# Antibody Fv variants against toxin HicA

The target was toxin HicA from Chloroflexota.

Target sequence: MTGLPPLKVREVVKGLQTLGFEKIRQKGGHAIFHHQDCRRALIPIHPAKTVSPYLLSDILKHLEIEENEFLRAAGRR

Starting Fv, numbered sequentially along each chain: VH: QVQLQESGAGLVKPSETLSLTCGVAGGSISGYFWSWIRQPPGKGLEWIGEISSSGGANYNPSLKSRVTISVDTSKSQFSLKLSSVTAADTAVYYCARMGSGGSDTFGFDYWGQGTLVTVSS VL: DIQMTQSPSILSASVGDRVTITCRASQSIGFALAWYQQKPGKAPTLVIYDADDLASGVPSRFSGTESGTEFTLTISSLQPDDFATYYCQQDAGNPWTFGQGTKLEIK

This is the structural model for those sequences.
Amino acid sequence: MTGLPPLKVREVVKGLQTLGFEKIRQKGGHAIFHHQDCRRALIPIHPAKTVSPYLLSDILKHLEIEENEFLRAAGRR
Amino acid sequence: QVQLQESGAGLVKPSETLSLTCGVAGGSISGYFWSWIRQPPGKGLEWIGEISSSGGANYNPSLKSRVTISVDTSKSQFSLKLSSVTAADTAVYYCARMGSGGSDTFGFDYWGQGTLVTVSS
Amino acid sequence: DIQMTQSPSILSASVGDRVTITCRASQSIGFALAWYQQKPGKAPTLVIYDADDLASGVPSRFSGTESGTEFTLTISSLQPDDFATYYCQQDAGNPWTFGQGTKLEIK
């Protein structure tokens, strides 16, 4: 169960970039972000859409990023 | 032309540490991600882990407690240590490069030729 | 872990045939799928990356498709040099995982 609000794609990208991830590949409706510590995330990207709280929670869990840390990085806290 | 070459002992006793080095020639180690991948005889491929040229590493969770990957950019080398080996660790070990952004290729675009490591008493 | 399931395990075909090998992901991986060719005693070589982009130097008879979590590798006109084992591999989530392989045998 996650306490995340829906974030816009732009906010998720901002959060990842603030935490040191770079977008290295983009194709169709997805982008891959990669960190120099070798963490990697696949993000659905549609400029006018939000990323569901459940999907973002799963992404953050796999990246080992705390939800409040991410919200601060995304500019939502 | 980038070339990768694995080196190290081909026979390791159970409970000891498997140690391999991948030499990188004909290109820069910086700016790329480097992996170890293994293949037991007659079986499929298993990703072990990767390392960046800055030393950040990520490992397969099934092996994480036993594996260390290191990089030495001054020698154009990266290495694998796998501790507490058993017969299940017998495999051909490959080093490989993940193609970087800005190129027309992603995926493992260069591989070493592989080295068989046998775990046997 | 994201499981990659290949089918068939073994495929027998003649020179000139059109062959298709399938790989299914246990969850969404977007475009993050590569195909490798491996000949006996040799390292794998990259054929397709990002689901449908040909690797450098790969003949145009090779192609890839993506539909949801199902991916295909197609060889439009099989040549003798194409006899090998083929693996799919996802790089969407760690650990990166490979399918179990498809052995393509030329009759």

All structures were computed, and every statement about binding is a prediction from the modeled interface rather than a measurement.

## Heavy-chain S52Y

The heavy-chain edit S52Y, in CDR-H2, was predicted to weaken binding relative to the starting design. Ser52 had formed a hydrogen bond to the backbone of target Gln36, whereas tyrosine only rested against that residue. The salt bridge between light-chain Asp91 and target Arg40 also disappeared, suggesting that the bulky ring disturbed more than its immediate surroundings.

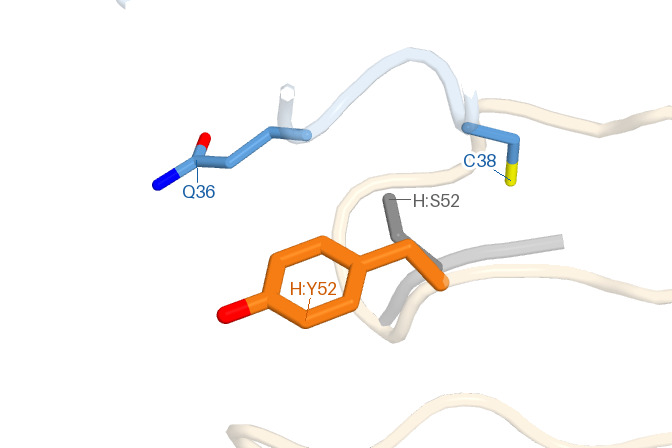
Heavy-chain S52Y near target Gln36 and Cys38, with the old side chain in gray, the new one in orange and target residues in blue. These views use one predicted model apiece and draw its polar contacts as dashes; only those that persist from model to model count as bonds in the text.

## Heavy-chain E50M

Heavy-chain E50M, also in CDR-H2, scored above the starting design and was carried forward. Both side chains lay against target Cys38, and light-chain Asp91 lost its backbone hydrogen bond to target Arg40. The glutamate had made no salt bridge to the target, so a neutral replacement may have avoided the cost of burying an unpaired charge.

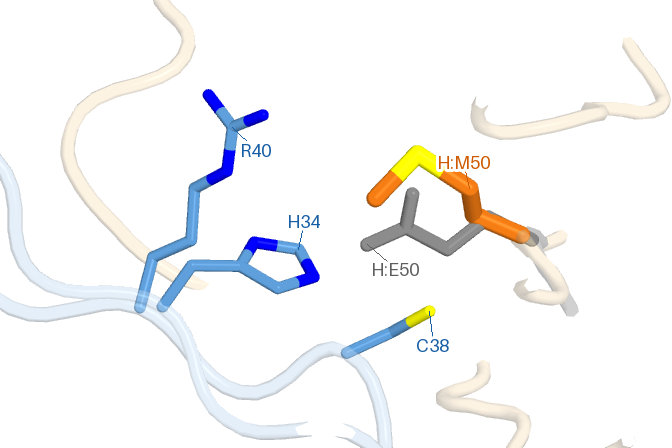
Heavy-chain E50M with target His34, Cys38 and Arg40.

## Light-chain G93L

Light-chain G93L, in CDR-L3, scored about level with the best design so far and was not kept. Leucine reached target His62, where glycine had had no stable contact. Light-chain Asp91 regained its backbone hydrogen bond to target Arg40, and light-chain Asn94 replaced heavy-chain Asn58 in bonding to the backbone of target Cys38. This rearrangement brought no net predicted gain.

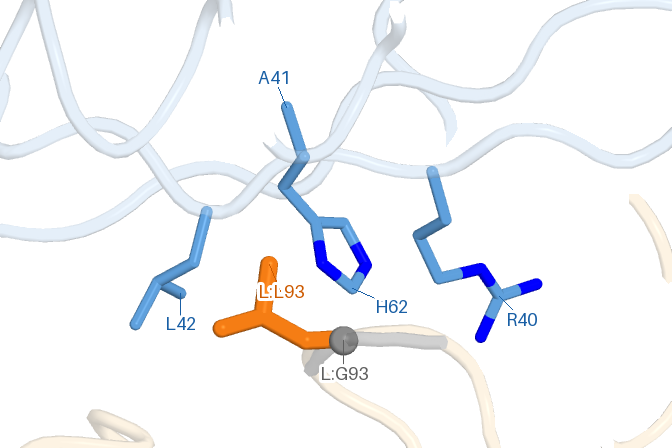
Light-chain G93L with target Arg40, Ala41, Leu42 and His62.

## Heavy-chain F33L

The calculation was indifferent to heavy-chain F33L in CDR-H1, and Phe33 stayed. The phenyl ring had contacted target His34 and Cys38, while leucine retained only His34. A smaller hydrophobic side chain therefore appeared sufficient here.

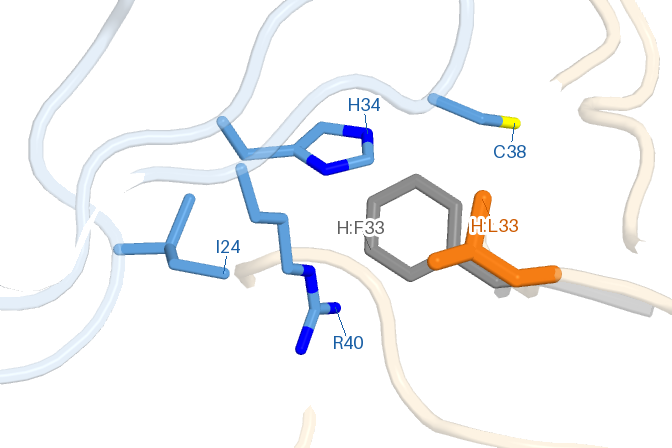
Heavy-chain F33L with target Ile24, His34, Cys38 and Arg40.

## Heavy-chain A57Q

Heavy-chain A57Q, in CDR-H2, was computed to be unfavorable and was dropped. Alanine and glutamine both merely grazed target Asp37 and Cys38, so the contacts did not explain the result.

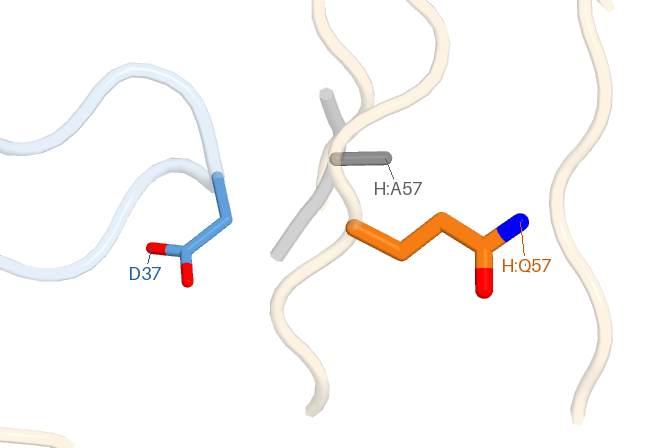
Heavy-chain A57Q beside target Asp37.

## Heavy-chain F106H

Heavy-chain F106H, in CDR-H3, left predicted binding essentially unchanged and was not adopted. Histidine lay against target Arg25 as phenylalanine had. Either flat ring could apparently provide a surface for the arginine, despite their difference in polarity.

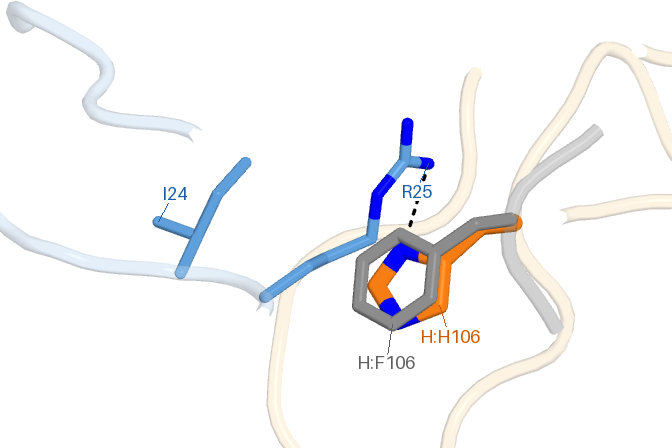
Heavy-chain F106H with target Ile24 and Arg25.

## Light-chain D53N

The design with light-chain D53N, in CDR-L2, scored on a par with the best design so far, and Asp53 was retained. Its salt bridge to target Lys27 became a hydrogen bond from the neutral amide. Neighboring light-chain Asp52 still paired with that lysine, which may have made the second charge dispensable.

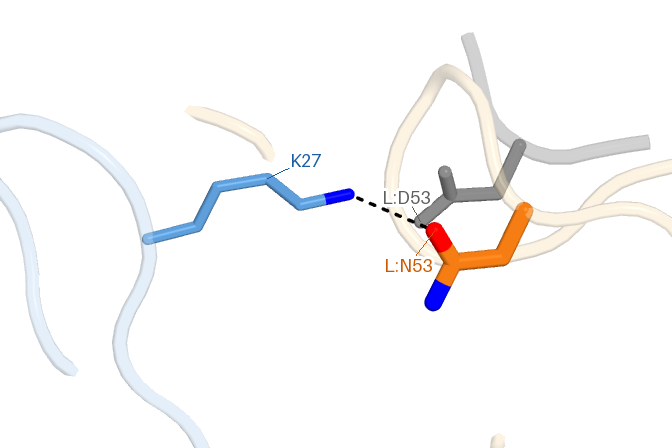
Light-chain D53N beside target Lys27.

## Light-chain D52Q

Light-chain D52Q, in the same loop, was neither favored nor disfavored and was set aside. Glutamine gave up the salt bridge to target Lys27 and kept only a marginal contact. With light-chain Asp53 still in place, the result suggested that either aspartate could satisfy the lysine.

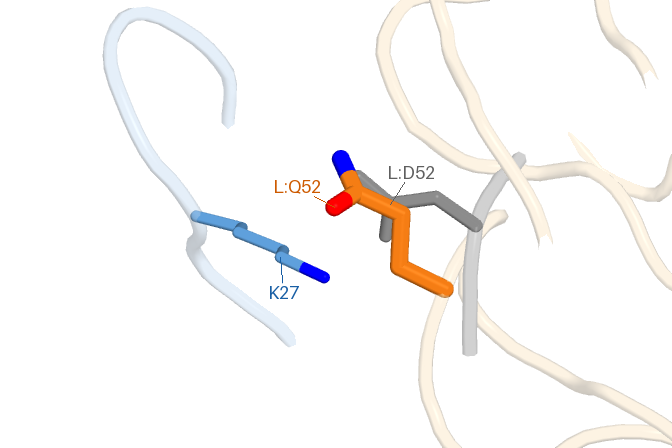
Light-chain D52Q beside target Lys27.

## Light-chain W96L

Light-chain W96L, in CDR-L3, was predicted to strengthen binding and joined heavy-chain E50M in the best design so far. Tryptophan had pressed against target Arg40, whereas leucine hardly reached it, and light-chain Asp91 recovered its backbone hydrogen bond to that arginine. The large indole may have crowded Arg40, in which case giving up some contact left the arginine better placed for polar partners.

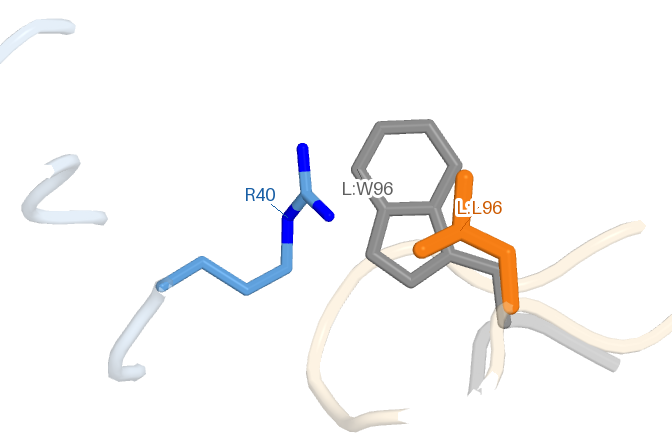
Light-chain W96L beside target Arg40.

## Heavy-chain S100T

Heavy-chain S100T, in CDR-H3, was computed to be neutral and was not carried forward. Serine had made no consistent target contact, and threonine only brushed target Ile24 and His34. The added methyl group probably buried too little surface to matter.

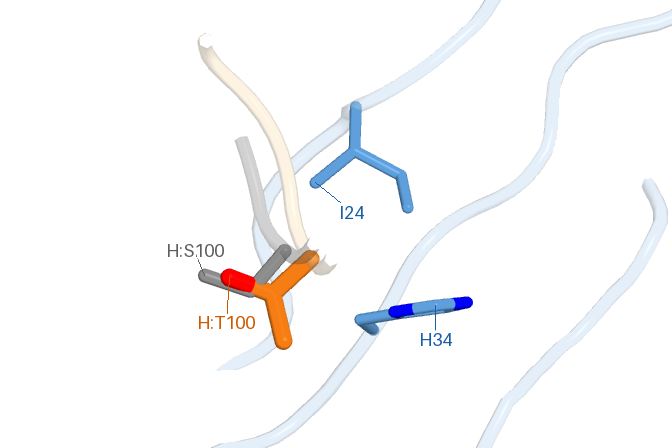
Heavy-chain S100T with target Ile24 and His34.

## Heavy-chain M50E

Heavy-chain M50E, which restored the starting glutamate, was favored by the calculation, and this became the best design so far. Glu50 kept the contact with target Cys38, but now also formed a hydrogen bond to target His34 and a salt bridge to target Arg40. Light-chain Asn94 settled against Arg40 and gained hydrogen bonds to it and to the Cys38 backbone.

The preference at heavy-chain position 50 thus depended on light-chain position 96: methionine scored higher alongside tryptophan, and glutamate alongside leucine. A plausible reading was that the charge paid off only once the smaller side chain allowed it to pair with the target arginine.

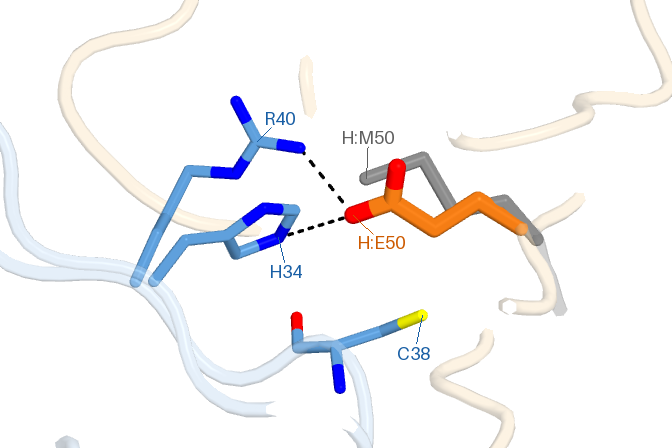
Heavy-chain M50E with target His34, Cys38 and Arg40.

## Light-chain D50E

Light-chain D50E, in CDR-L2, scored below the best design so far and was discarded. Glutamate preserved the local contacts, including the salt bridge to target Arg25 and the backbone hydrogen bond to target Lys27. However, light-chain Asp91 lost its own salt bridge to Arg25, and light-chain Phe31 lost contact with target Gln26. The extra methylene may have shifted an arginine that both aspartates had shared.

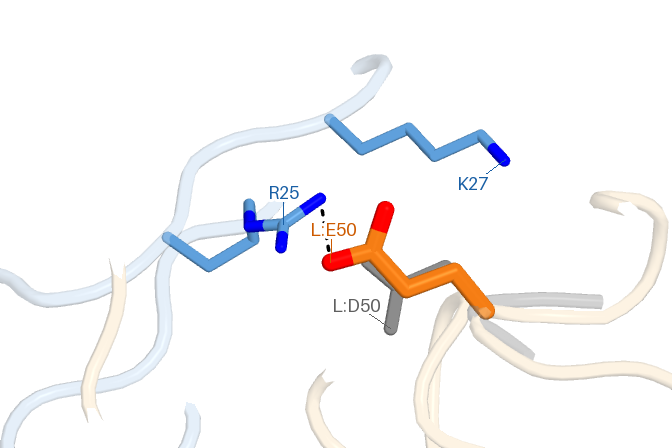
Light-chain D50E with target Arg25 and Lys27.

## Heavy-chain S52T

The calculation disfavored heavy-chain S52T, so serine remained. In the best design so far, Ser52 sat against target Gln36 and hydrogen-bonded to both its backbone and its side chain. Threonine only skimmed target Gln36 and Cys38, and the salt bridge from light-chain Asp91 to target Arg40 was lost. Like tyrosine, it offered a hydroxyl but seemed too bulky to position it as serine did.

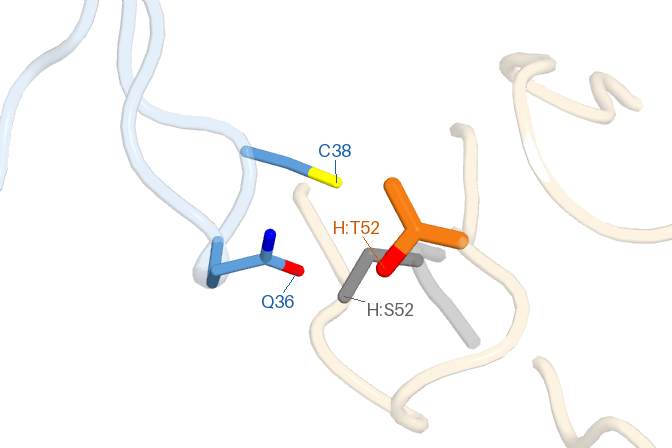
Heavy-chain S52T with target Gln36 and Cys38.

## Light-chain D52S

Light-chain D52S made no appreciable difference to predicted binding and was not kept. Serine replaced the salt bridge to target Lys27 with a hydrogen bond. As with glutamine at this position, the remaining charge on light-chain Asp53 probably sufficed.

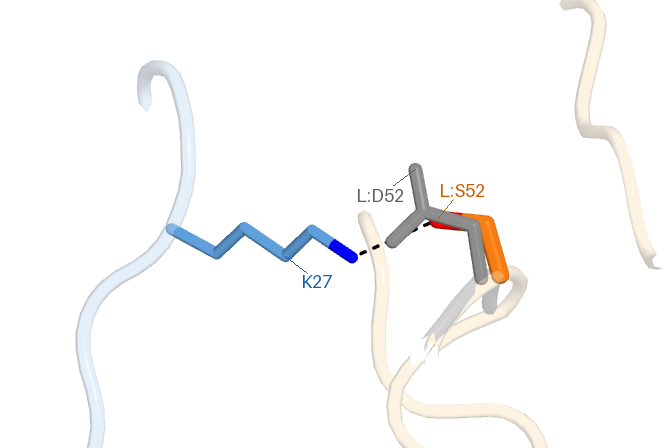
Light-chain D52S beside target Lys27.

## Light-chain G30L

Light-chain G30L, in CDR-L1, was predicted to weaken binding sharply and was rejected. Leucine made fuller contact with target His30 and Leu42 than glycine had, and heavy-chain Phe106 reached target Ile24. Yet light-chain Asp91 lost its salt bridge to target Arg40, and light-chain Asn94 lost its hydrogen bonds to Arg40 and the backbone of target Cys38. The added bulk may have displaced the target, trading a polar network for less valuable nonpolar contact.

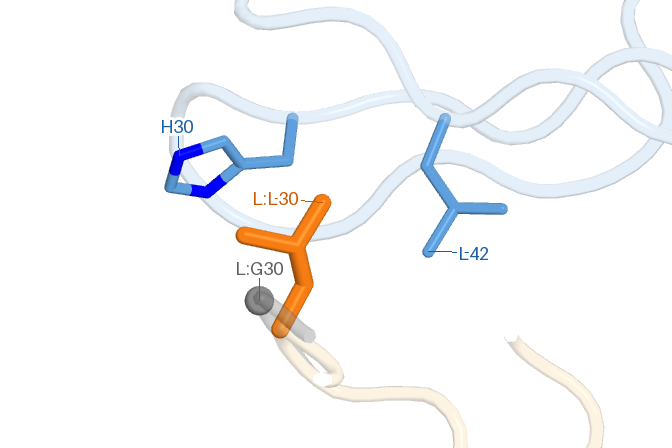
Light-chain G30L with target His30 and Leu42.

## Heavy-chain F33Y

Heavy-chain F33Y scored about the same as the best design so far and was not adopted. Tyrosine met target His34 and Cys38 just as phenylalanine had, and its hydroxyl added no hydrogen bond to the target. Together with the leucine variant, this suggested a tolerant packing position.

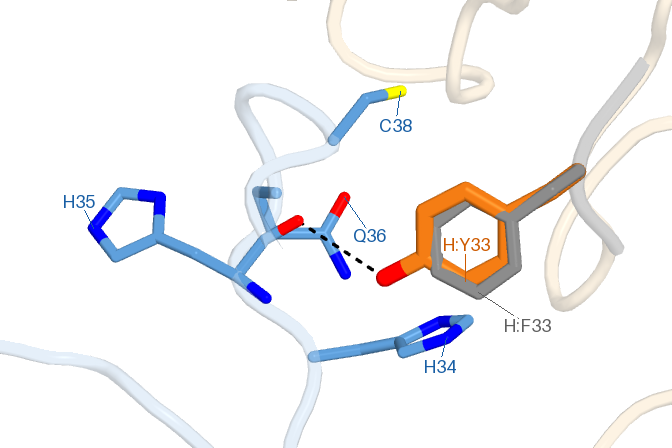
Heavy-chain F33Y with target His34, His35, Gln36 and Cys38.

## Heavy-chain S100G

Heavy-chain S100G was also neutral in the calculation, and Ser100 stayed. Removing the side chain eliminated only a glancing contact with target Ile24. As the threonine variant had implied, this position appeared to contribute little.

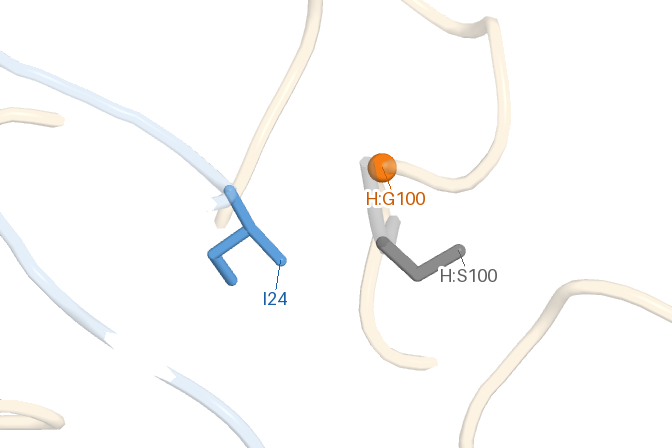
Heavy-chain S100G beside target Ile24.

## Heavy-chain E50Y

Heavy-chain E50Y scored far below the best design so far and was dropped. Tyrosine stayed against target Cys38, but lost the hydrogen bond to target His34 and exchanged the salt bridge to target Arg40 for a hydrogen bond. Light-chain Asp91 also lost its Arg40 salt bridge, and light-chain Asn94 its hydrogen bonds to Cys38 and Arg40. New hydrogen bonds from heavy-chain Asn58 to the Cys38 backbone and from the light-chain Gly93 backbone to Arg40 did not compensate, probably because the arginine was left without its acidic partners.

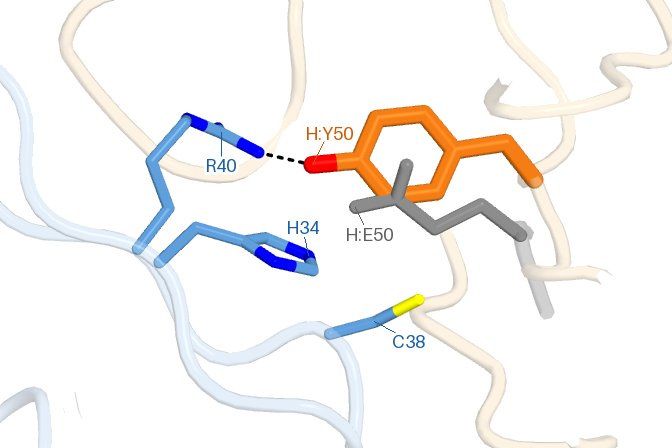
Heavy-chain E50Y with target His34, Cys38 and Arg40.

## Overall best design and predicted preferences

The overall best design was the one obtained with heavy-chain M50E. Because that edit reversed E50M, it differed from the starting design only by light-chain W96L. It scored far above the start, and its interface was predicted with confidence.

Final sequence: VH: QVQLQESGAGLVKPSETLSLTCGVAGGSISGYFWSWIRQPPGKGLEWIGEISSSGGANYNPSLKSRVTISVDTSKSQFSLKLSSVTAADTAVYYCARMGSGGSDTFGFDYWGQGTLVTVSS VL: DIQMTQSPSILSASVGDRVTITCRASQSIGFALAWYQQKPGKAPTLVIYDADDLASGVPSRFSGTESGTEFTLTISSLQPDDFATYYCQQDAGNPLTFGQGTKLEIK

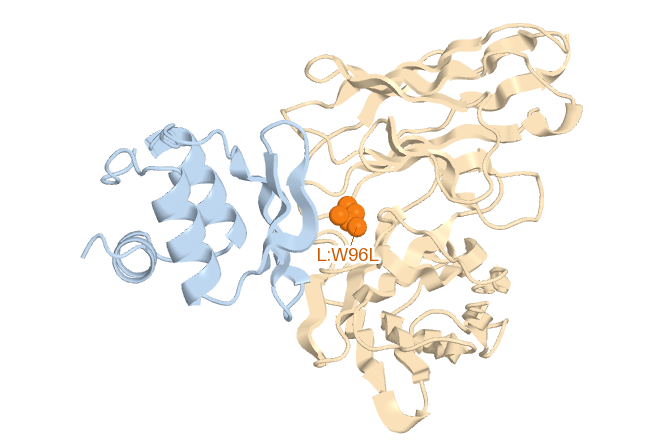
The whole final complex, with the target in pale blue, the binder in pale orange and the side chain that differs from the start as orange spheres.

The predictions favored a binder that met the target's arginines with well-placed carboxylates. Target Arg40 was best served by heavy-chain Glu50 and light-chain Asp91 and Asn94, with leucine rather than tryptophan at light-chain position 96. Target Arg25 paired with light-chain Asp91 and Asp50, where aspartate was preferred to the longer glutamate. Every design that lost an Asp91 salt bridge scored lower. Target Gln36 favored a small hydrogen-bonding serine at heavy-chain position 52.

Requirements were looser elsewhere. Heavy-chain position 33 accepted leucine or an aromatic ring, heavy-chain position 106 accepted histidine, and either light-chain Asp52 or Asp53 could lose its charge, although the two were never changed together. Light-chain Phe31 and Ala92 supplied further packing but were not varied. The predictions argued against added bulk at light-chain position 30 or heavy-chain positions 52 and 57, and against replacing heavy-chain Glu50 once it was paired with target Arg40.